# Editing a helical minibinder against a PH domain-containing protein

The starting design was a 77-residue minibinder of four helices, lying across a helix and a neighbouring loop of its target, a PH domain-containing protein. All structures and effects on binding described here were computed in silico rather than measured.

Target sequence: MSGFSDFLKKKKDENQQEEVNWNHIKADWLQQVKFFMNQIEAWLHTAKKNRIIEIKEKNITLQEEHLGLYDAPSLVLAIEKEEIKIQPIGRLIIGAKGRVDIISSYDKYIVLYLDGREWVYRKETDNGKFTDFTKENFEKILEDLL

Starting binder sequence: MSFEEALREVLRELRRAFEDAKRRGLTLDELKEAIRAIIERFVERYPEYREDGEDLLDVLMSSKSRRKIEEILRALR

Modelled complex:
């Protein structure tokens, strides 16, 4: 009992003394989201030029403890009669340094930012390992969602 | 049930929730919602340990990072 209480008091004191630069974390995250979205648009350049895909850039509002309310970049892809949303979810992710989802009306892929501009993904319903997020794999994601 | 047994039970639930959050890529806010639900059920089940459960909840909710929550849960067993 007292060991448990002493431990909790110690950890609460440590939490209160911890200083975090939330503005820097948010700014870095938003930069990485923008880089990610620019990469997607670059991969889709030919399809957009040939009018196979329409791309709409828009902001979405996120809310996260410590970061508050903020706008982040997102994309909406219109392909034939389908719409695919590429949306940031948040920076404060368990096991990662950010999350972006790729969403159709049927399925969802989860894309995680690990660090060093490394992104990995998996299908939401797949309990398997995350795989490197590459142009080739992004194309496979689109094929599955369509 | 003894405090040690009840604590071991709730800590197992909390660790499972943390690992599930990690596997699913949940947000810190979503993890904290799950933690709150688990501890609230603990307090309902074991009213005699209400203060201990509330203290644990307070520490976990005041944590600013995922790493800190994991550290606390691992250190408690």
């Amino acid at each position: 009992m007292s060991g448990f209480s002493d431990f909790l008091k110690k950890k609460k004191d440590e939490n209160q003394q911890e200083e975090v630069n939330w503005n820097h974390i948010k700014a870095d995250w938003l930069q990485q989201v923008k880089f990610f979205m620019n990469q997607i648009e670059a991969w889709l350049h030919t399809a957009k030029k040939n009018r196979i895909i329409e791309i709409k850039e828009k902001n979405i509002t996120l809310q996260e403890e410590h970061l508050g309310l903020y706008d982040a970049p997102s994309l909406v892809l219109a392909i034939e009669k389908e719409e695919i949303k590429i949306q940031p979810i948040g920076r404060l992710i368990i096991g990662a340094k950010g999350r972006v989802d790729i969403i159709s009306s049927y399925d969802k892929y989860i894309v995680l930012y690990l660090d060093g501009r490394e992104w990995v993904y998996r299908k939401e319903t797949d309990n398997g390992k995350f795989t490197d997020f590459t142009k080739e794999n992004f194309e496979k994601i689109l094929e599955d969602l369509l | 049930m003894s405090f040690e047994e009840a604590l071991r039970e709730v800590l197992r639930e909390l660790r499972r929730a943390f690992e599930d959050a990690k596997r699913r890529g949940l947000t810190l806010d979503e993890l904290k919602e799950a933690i709150r639900a688990i501890i609230e059920r603990f307090v309902e089940r074991y009213p005699e340990y209400r203060e201990d459960g509330e203290d644990l909840l307070d520490v976990l909710m005041s944590s600013k990072s995922r790493r800190k929550i994991e550290e606390i849960l691992r250190a408690l067993r």

The binder's third and fourth helices ran along the target's first helix, meeting hydrophobic Phe4, Phe7 and Leu8, then polar Lys11, Lys12, Glu14 and Asn15. The binder's first turn made backbone hydrogen bonds with target Leu92, Ile94 and Arg99, and several binder side chains gathered around Ile94.

Each variant was built on the baseline, meaning the best design up to that point, and compared with it. All edits were in the binder.

## The target's first helix and the Ile94 loop

The first variant combined p.Lys68Arg and p.Leu76Ala. Binder Lys68 had formed a salt bridge with target Glu14 and rested against Asn15, while Leu76 had touched target Phe4 and Phe7. The variant was predicted to keep its affinity, so the baseline stayed. Arg68 preserved the salt bridge and hydrogen-bonded to Asn15, whereas Ala76 reached only Phe7. Both edits may have been harmless, or their effects may have cancelled.

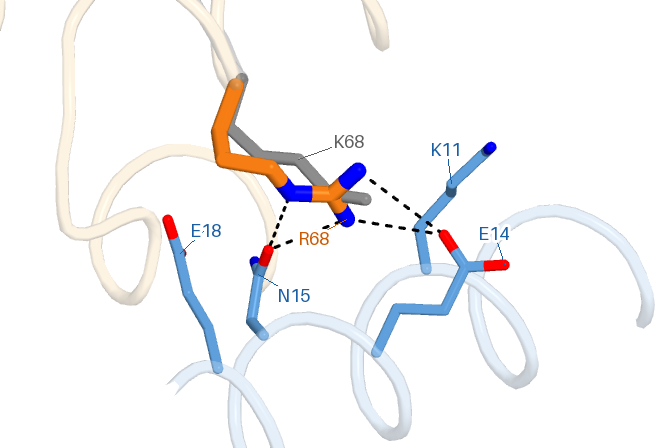
The p.Lys68Arg edit beside target Lys11, Glu14, Asn15 and Glu18, with the old side chain gray, the new one orange and target residues blue. Here and below, any dashes link polar atoms that lie close in one sampled model; the text counts only contacts that most of the models share.

Next, p.Lys68Gln removed the charge from the same partner of target Glu14. Compared with the baseline, it produced looser predicted binding and was dropped. Gln68 hydrogen-bonded to target Glu18 and the Asn15 backbone, but the salt bridge was gone, as were bonds from binder Val59 and Ser62 to Asn15. Since arginine had been tolerated, positive charge probably mattered here.

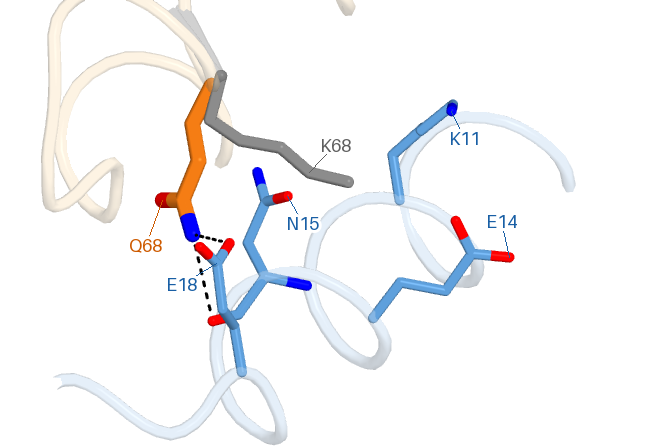
The p.Lys68Gln edit with target Lys11, Glu14, Asn15 and Glu18.

The edit p.Asp52Lys reversed the charge of a third-helix residue that lay against target Phe4. Under this variant, interaction with the target was predicted to be essentially unaffected, and the baseline stood. Lys52 also leaned on Phe4, suggesting that the sign of the charge counted for little.

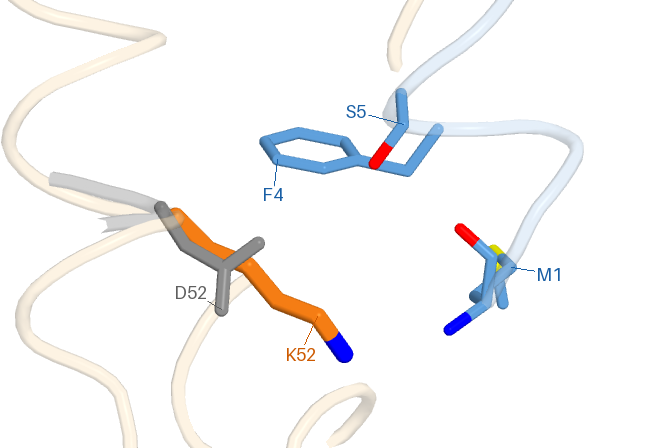
The p.Asp52Lys edit near target Met1, Phe4 and Ser5.

The pair p.Phe18Trp and p.Lys22Glu altered first-helix residues that both touched target Ile94. By the prediction, this was a non-event for binding, and neither edit was kept. Trp18 stayed on Ile94, while Glu22 shifted to target Gly95. A large aromatic side chain still covered the isoleucine, which may explain the tolerance.

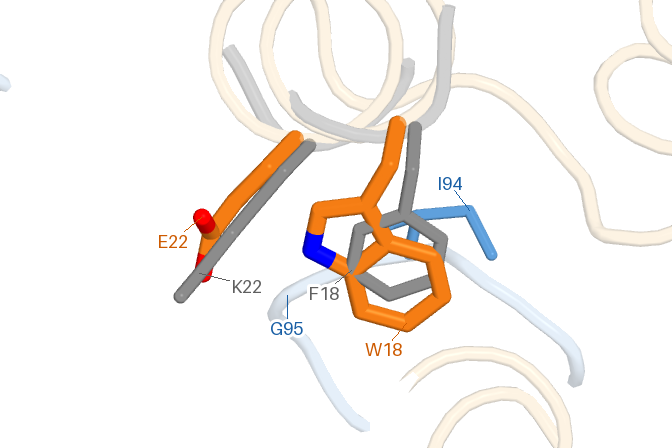
The p.Lys22Glu and p.Phe18Trp edits with target Ile94 and Gly95.

With p.Asp52Val, the aspartate beside target Phe4 became hydrophobic. The variant was predicted to lose affinity and was discarded. Val52 still touched Phe4, so the contacts did not explain the loss. Valine branches close to the backbone and may have fitted this helical site less comfortably than aspartate or lysine.

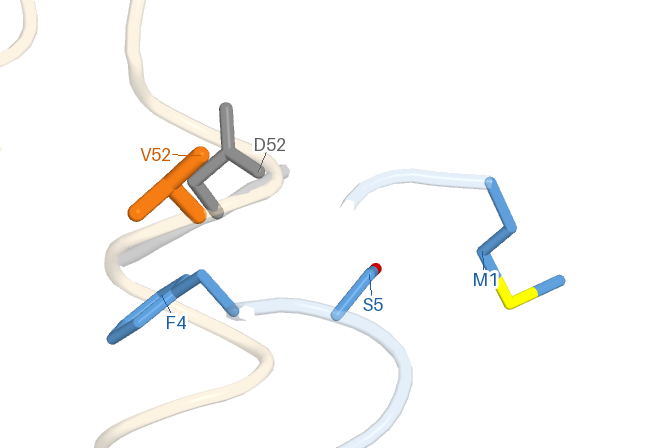
The p.Asp52Val edit near target Met1, Phe4 and Ser5.

The edits p.Ser62Thr and p.Ser63Ala replaced adjacent serines, each hydrogen-bonded to target Asn15. Together they produced predicted binding equivalent to the baseline's and were not adopted. Thr62 kept its bond, while Ala63 only grazed target Asn15 and His66. The hydroxyl at position 63 therefore seemed dispensable, at least alongside Thr62.

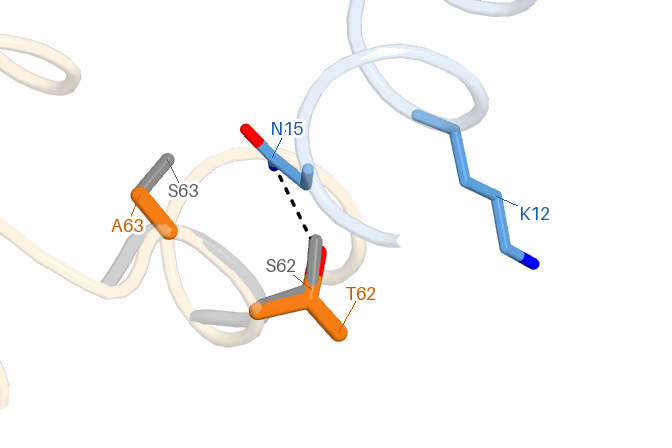
The p.Ser63Ala and p.Ser62Thr edits with target Lys12 and Asn15.

## The binder's turns and the pocket around target Ile94

The edit p.Gly25Ala added a methyl group in the binder's first turn, where glycine had made a backbone hydrogen bond to target Arg99. Interaction with the target was predicted to be favoured, and this variant became the baseline. Ala25 retained the bond and now packed against target Leu112. The methyl probably covered hydrophobic surface that glycine could not reach, and it may also have stiffened the turn.

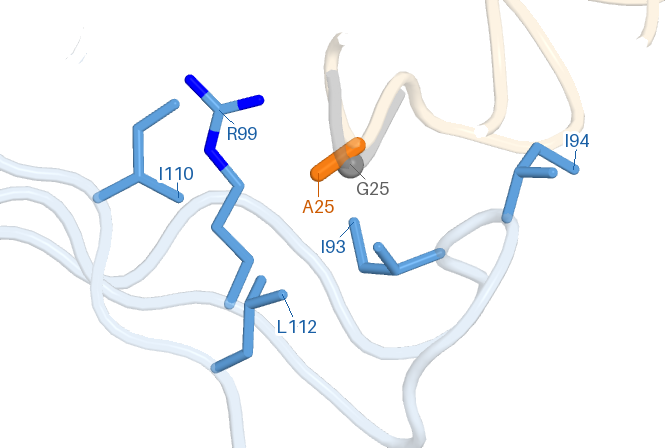
The p.Gly25Ala edit among target Ile93, Ile94, Arg99, Ile110 and Leu112.

On that background, p.Ser63Tyr put an aromatic ring in place of a serine bonded to target Asn15. The prediction was a loss for binding, so serine remained. Tyr63 lay against Asn15 without hydrogen-bonding to it, and nearby contacts shifted: binder Val59 lost its backbone bond to Asn15, and Lys64 no longer rested on target Glu18. Because alanine had been tolerated, bulk was a likelier cause than the missing serine bond.

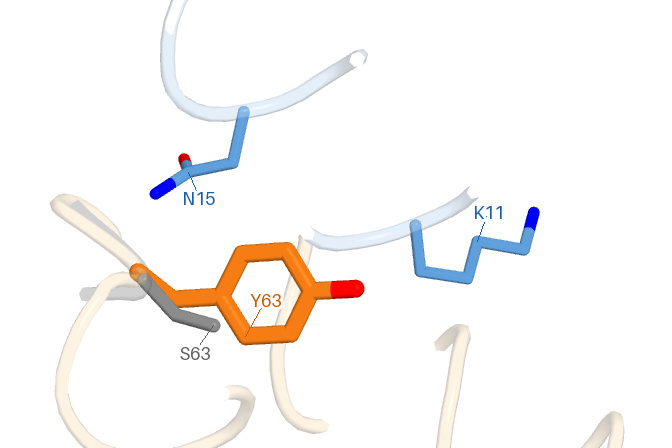
The p.Ser63Tyr edit with target Lys11 and Asn15.

Another variant joined p.Leu28Met with p.Arg66Gln. In the baseline, binder Leu28 shared a backbone hydrogen bond with target Leu92 and touched both Leu92 and Ile94, while Arg66 lay against Ile94. The variant was predicted to gain affinity and became the baseline, with both edits carried forward. Met28 kept the leucine's contacts, and Gln66 added hydrogen bonds to the backbone of target Ile93 and Gly95. Flexible methionine may have fitted better, or a neutral amide may have suited the loop better than arginine, but neither edit was tested alone.

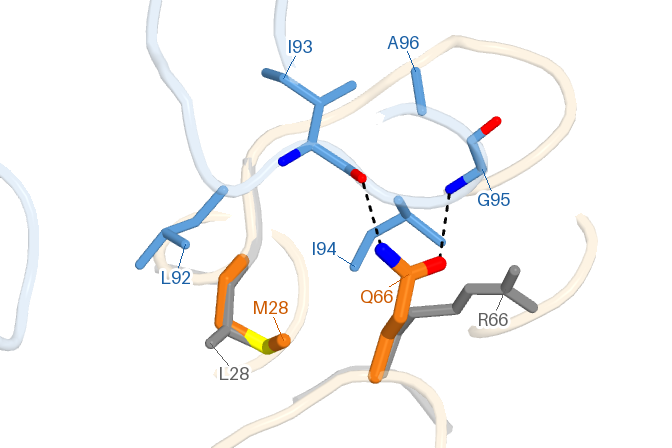
The p.Arg66Gln and p.Leu28Met edits along target Leu92, Ile93, Ile94, Gly95 and Ala96.

Then p.Phe18Trp was tried by itself, enlarging the ring that rested on target Ile94. Compared with the baseline, it produced equivalent predicted binding and was left out. Trp18 touched Ile94 and nothing new, so phenylalanine apparently supplied enough surface already.

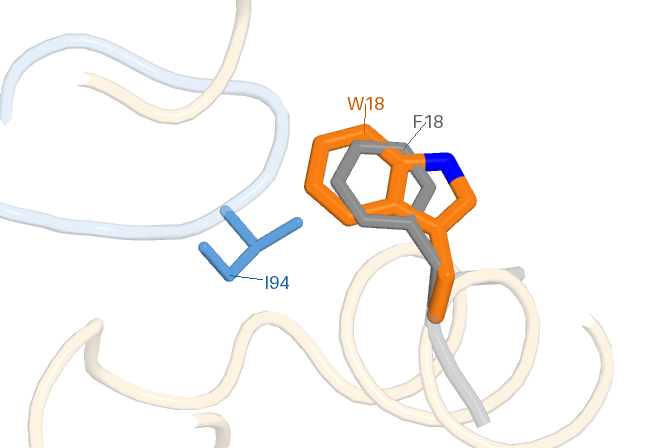
The p.Phe18Trp edit beside target Ile94.

The edit p.Gln66Gly removed the side chain that touched target Ile94 and bonded to the backbone on either side of it. Interaction was predicted to be about unaffected, and the baseline kept glutamine. Gly66 scarcely reached Ile94 and made neither bond. Those bonds were thus unlikely to explain the earlier gain, which may have come instead from Met28 or from removing arginine.

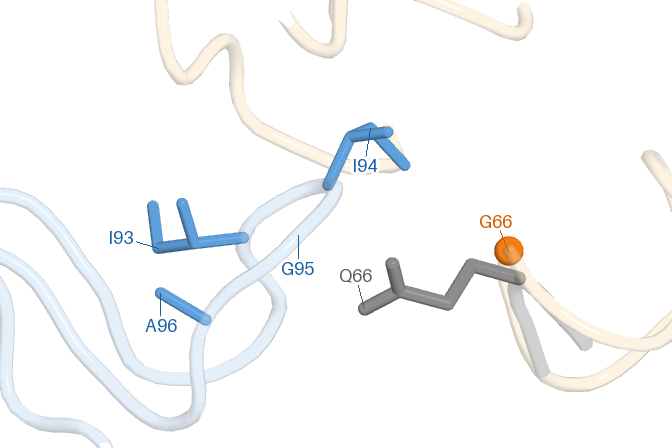
The p.Gln66Gly edit with target Ile93, Ile94, Gly95 and Ala96.

## The Trp22 patch and the surrounding rim

The edit p.Lys64Tyr replaced a loop lysine that lay across target Glu18, Val20 and Trp22 and hydrogen-bonded to the backbone of Asn15 and Glu18. This was a computed loss for binding, and lysine stayed. Tyr64 kept the packing and bonded to Glu18, but the backbone bonds disappeared. Lysine probably suited the site because its carbon chain could cover hydrophobic residues while its amine reached backbone carbonyls near the end of the target helix.

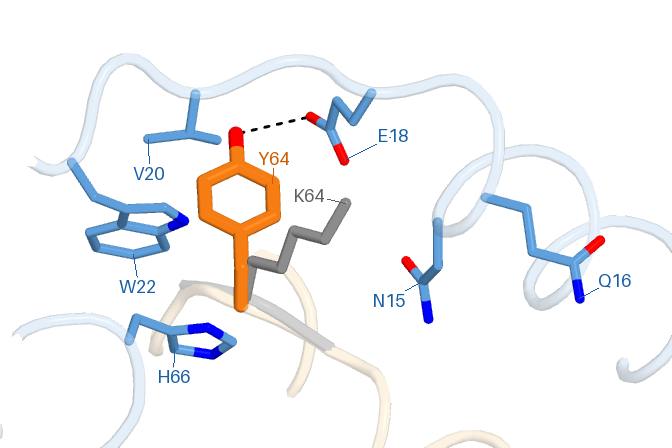
The p.Lys64Tyr edit among target Asn15, Gln16, Glu18, Val20, Trp22 and His66.

With p.Thr27Trp, a small turn residue touching target Ile93 became a large one. The variant was predicted to lose affinity and was set aside. Trp27 kept that contact, reached target Ile89 and bonded to its backbone, yet binder Asp29 lost its bond to the backbone of target Glu65. The ring may have disturbed the start of the binder's second helix, a position where threonine often serves as a cap.

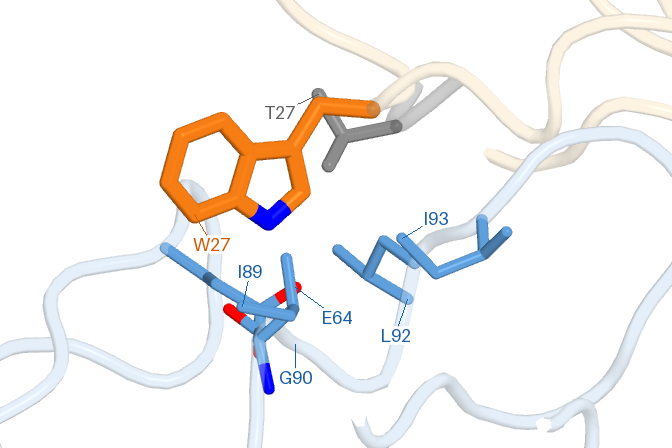
The p.Thr27Trp edit with target Glu64, Ile89, Gly90, Leu92 and Ile93.

The pair p.Leu56Phe and p.Leu76Lys changed leucines on the target's hydrophobic helical face, the former touching Leu8 and the latter Phe4 and Phe7. Predicted binding was equivalent to the baseline's, and neither edit was retained. Phe56 covered both Phe4 and Leu8, while Lys76 made no lasting contact with the target. Extra packing at one site may have offset its loss at the other.

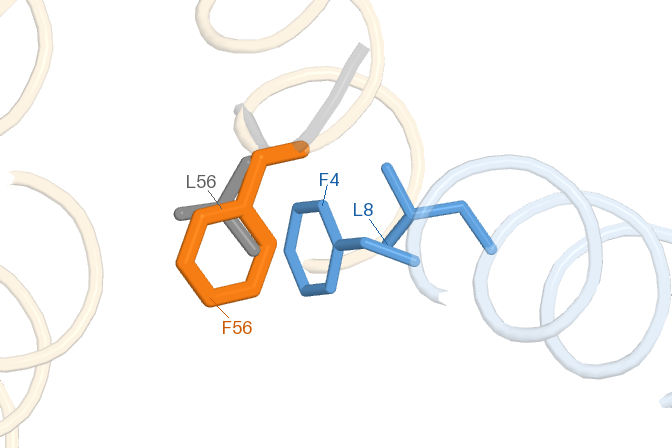
The p.Leu56Phe edit against target Phe4 and Leu8.

The edits p.Phe18Val and p.Thr27Tyr shrank a side chain on target Ile94 and enlarged one on Ile93. Under this variant, interaction was predicted to be disfavoured, so the baseline stood. Val18 hardly reached Ile94, and Tyr27 extended to target Ile89 as tryptophan had. Binder Asp29 lost its bond to the target's Glu65 backbone, and Lys32 lost its salt bridge with that glutamate. The resemblance to p.Thr27Trp implicated the ring at position 27, although valine may also have contributed.

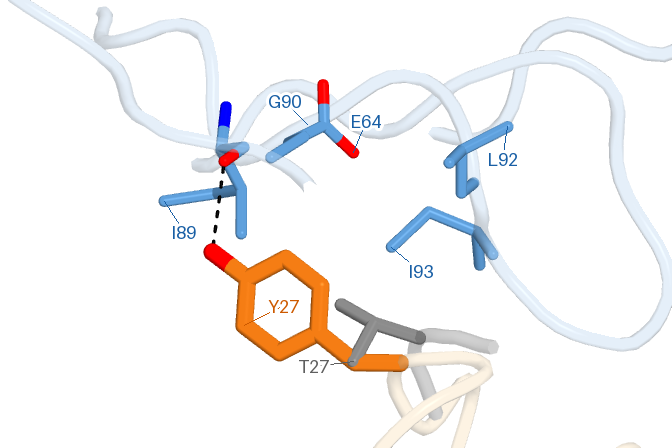
The p.Thr27Tyr edit with target Glu64, Ile89, Gly90, Leu92 and Ile93.

Next, p.Glu71Gln neutralized a residue that formed a salt bridge with target Lys11 but also sat near the like-charged Glu14. In the model this was a non-event for binding, and glutamate stayed. Gln71 had no persistent target contact. Losing an attraction and a repulsion together may have left little net change.

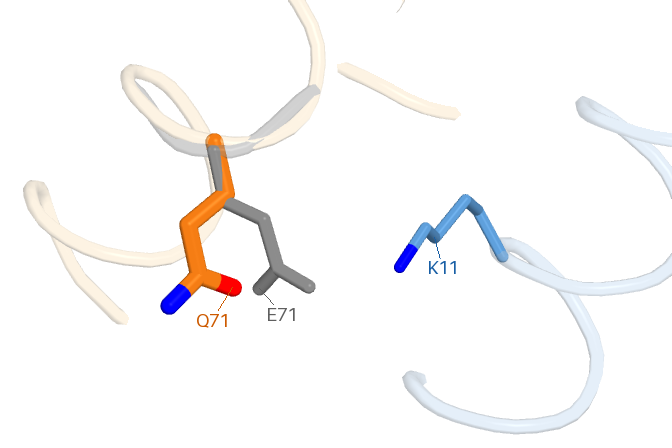
The p.Glu71Gln edit beside target Lys11.

The edit p.Ala25Arg lengthened the turn residue that touched target Leu112 and bonded through its backbone to Arg99. The variant was predicted to keep its affinity, and alanine was retained. Arg25 preserved both interactions and also reached target Gly95 and Phe130. The benefit here seemed to come from having a side chain at all, with extra length adding little.

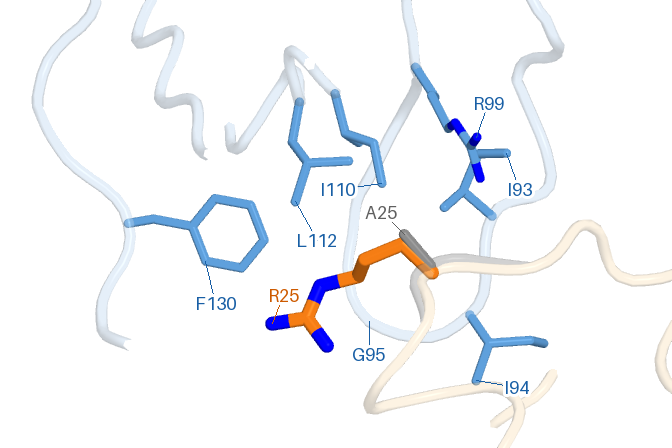
The p.Ala25Arg edit among target Ile93, Ile94, Gly95, Arg99, Ile110, Leu112 and Phe130.

The edit p.Lys22Phe swapped a lysine resting on target Ile94 for an aromatic residue. Compared with the baseline, it produced equivalent predicted binding and was not taken up. Phe22 touched both Ile94 and Gly95. Glutamate had also been tolerated, alongside Trp18, so this position appeared to be undemanding.

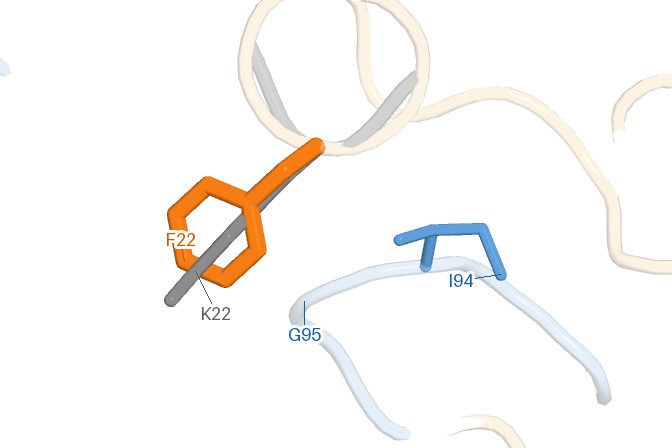
The p.Lys22Phe edit with target Ile94 and Gly95.

## The resulting design

The best design carried p.Gly25Ala, p.Leu28Met and p.Arg66Gln, all near the target's Ile94 loop. It was predicted to bind far better than the starting design, and its interface was modelled with confidence.

Final binder sequence: MSFEEALREVLRELRRAFEDAKRRALTMDELKEAIRAIIERFVERYPEYREDGEDLLDVLMSSKSQRKIEEILRALR

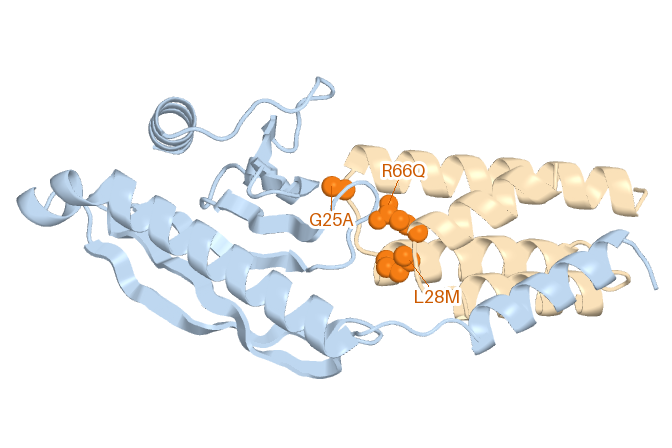
The whole final complex, with the target pale blue, the binder pale orange and side chains that differ from the start shown as orange spheres.

## What this target wants from a binder

Around target Ile94, the predictions favoured a hydrophobic enclosure that included an aromatic residue at binder position 18, with backbone hydrogen bonds from positions 25, 26 and 28. Position 25 did better with a side chain reaching target Leu112, and alanine sufficed. Met28 and Gln66 were favoured as a pair, although the glutamine's hydrogen bonds appeared optional.

Along the target's helix, the best design covered Phe4, Phe7 and Leu8 with hydrophobic residues, including those at binder positions 56, 59 and 76. Further along, the predictions favoured a positive charge at 68 facing target Glu14, a small residue at 63 beside Asn15, and lysine at 64 to combine packing with bonds to the target's backbone. Binder positions 22 and 71 tolerated the changes tried.

The predictions argued against aromatic rings at binder positions 27, 63 and 64, valine at 52, and neutral glutamine at 68. Touching more of the target was not enough in itself, especially when a larger side chain came at the cost of existing backbone hydrogen bonds.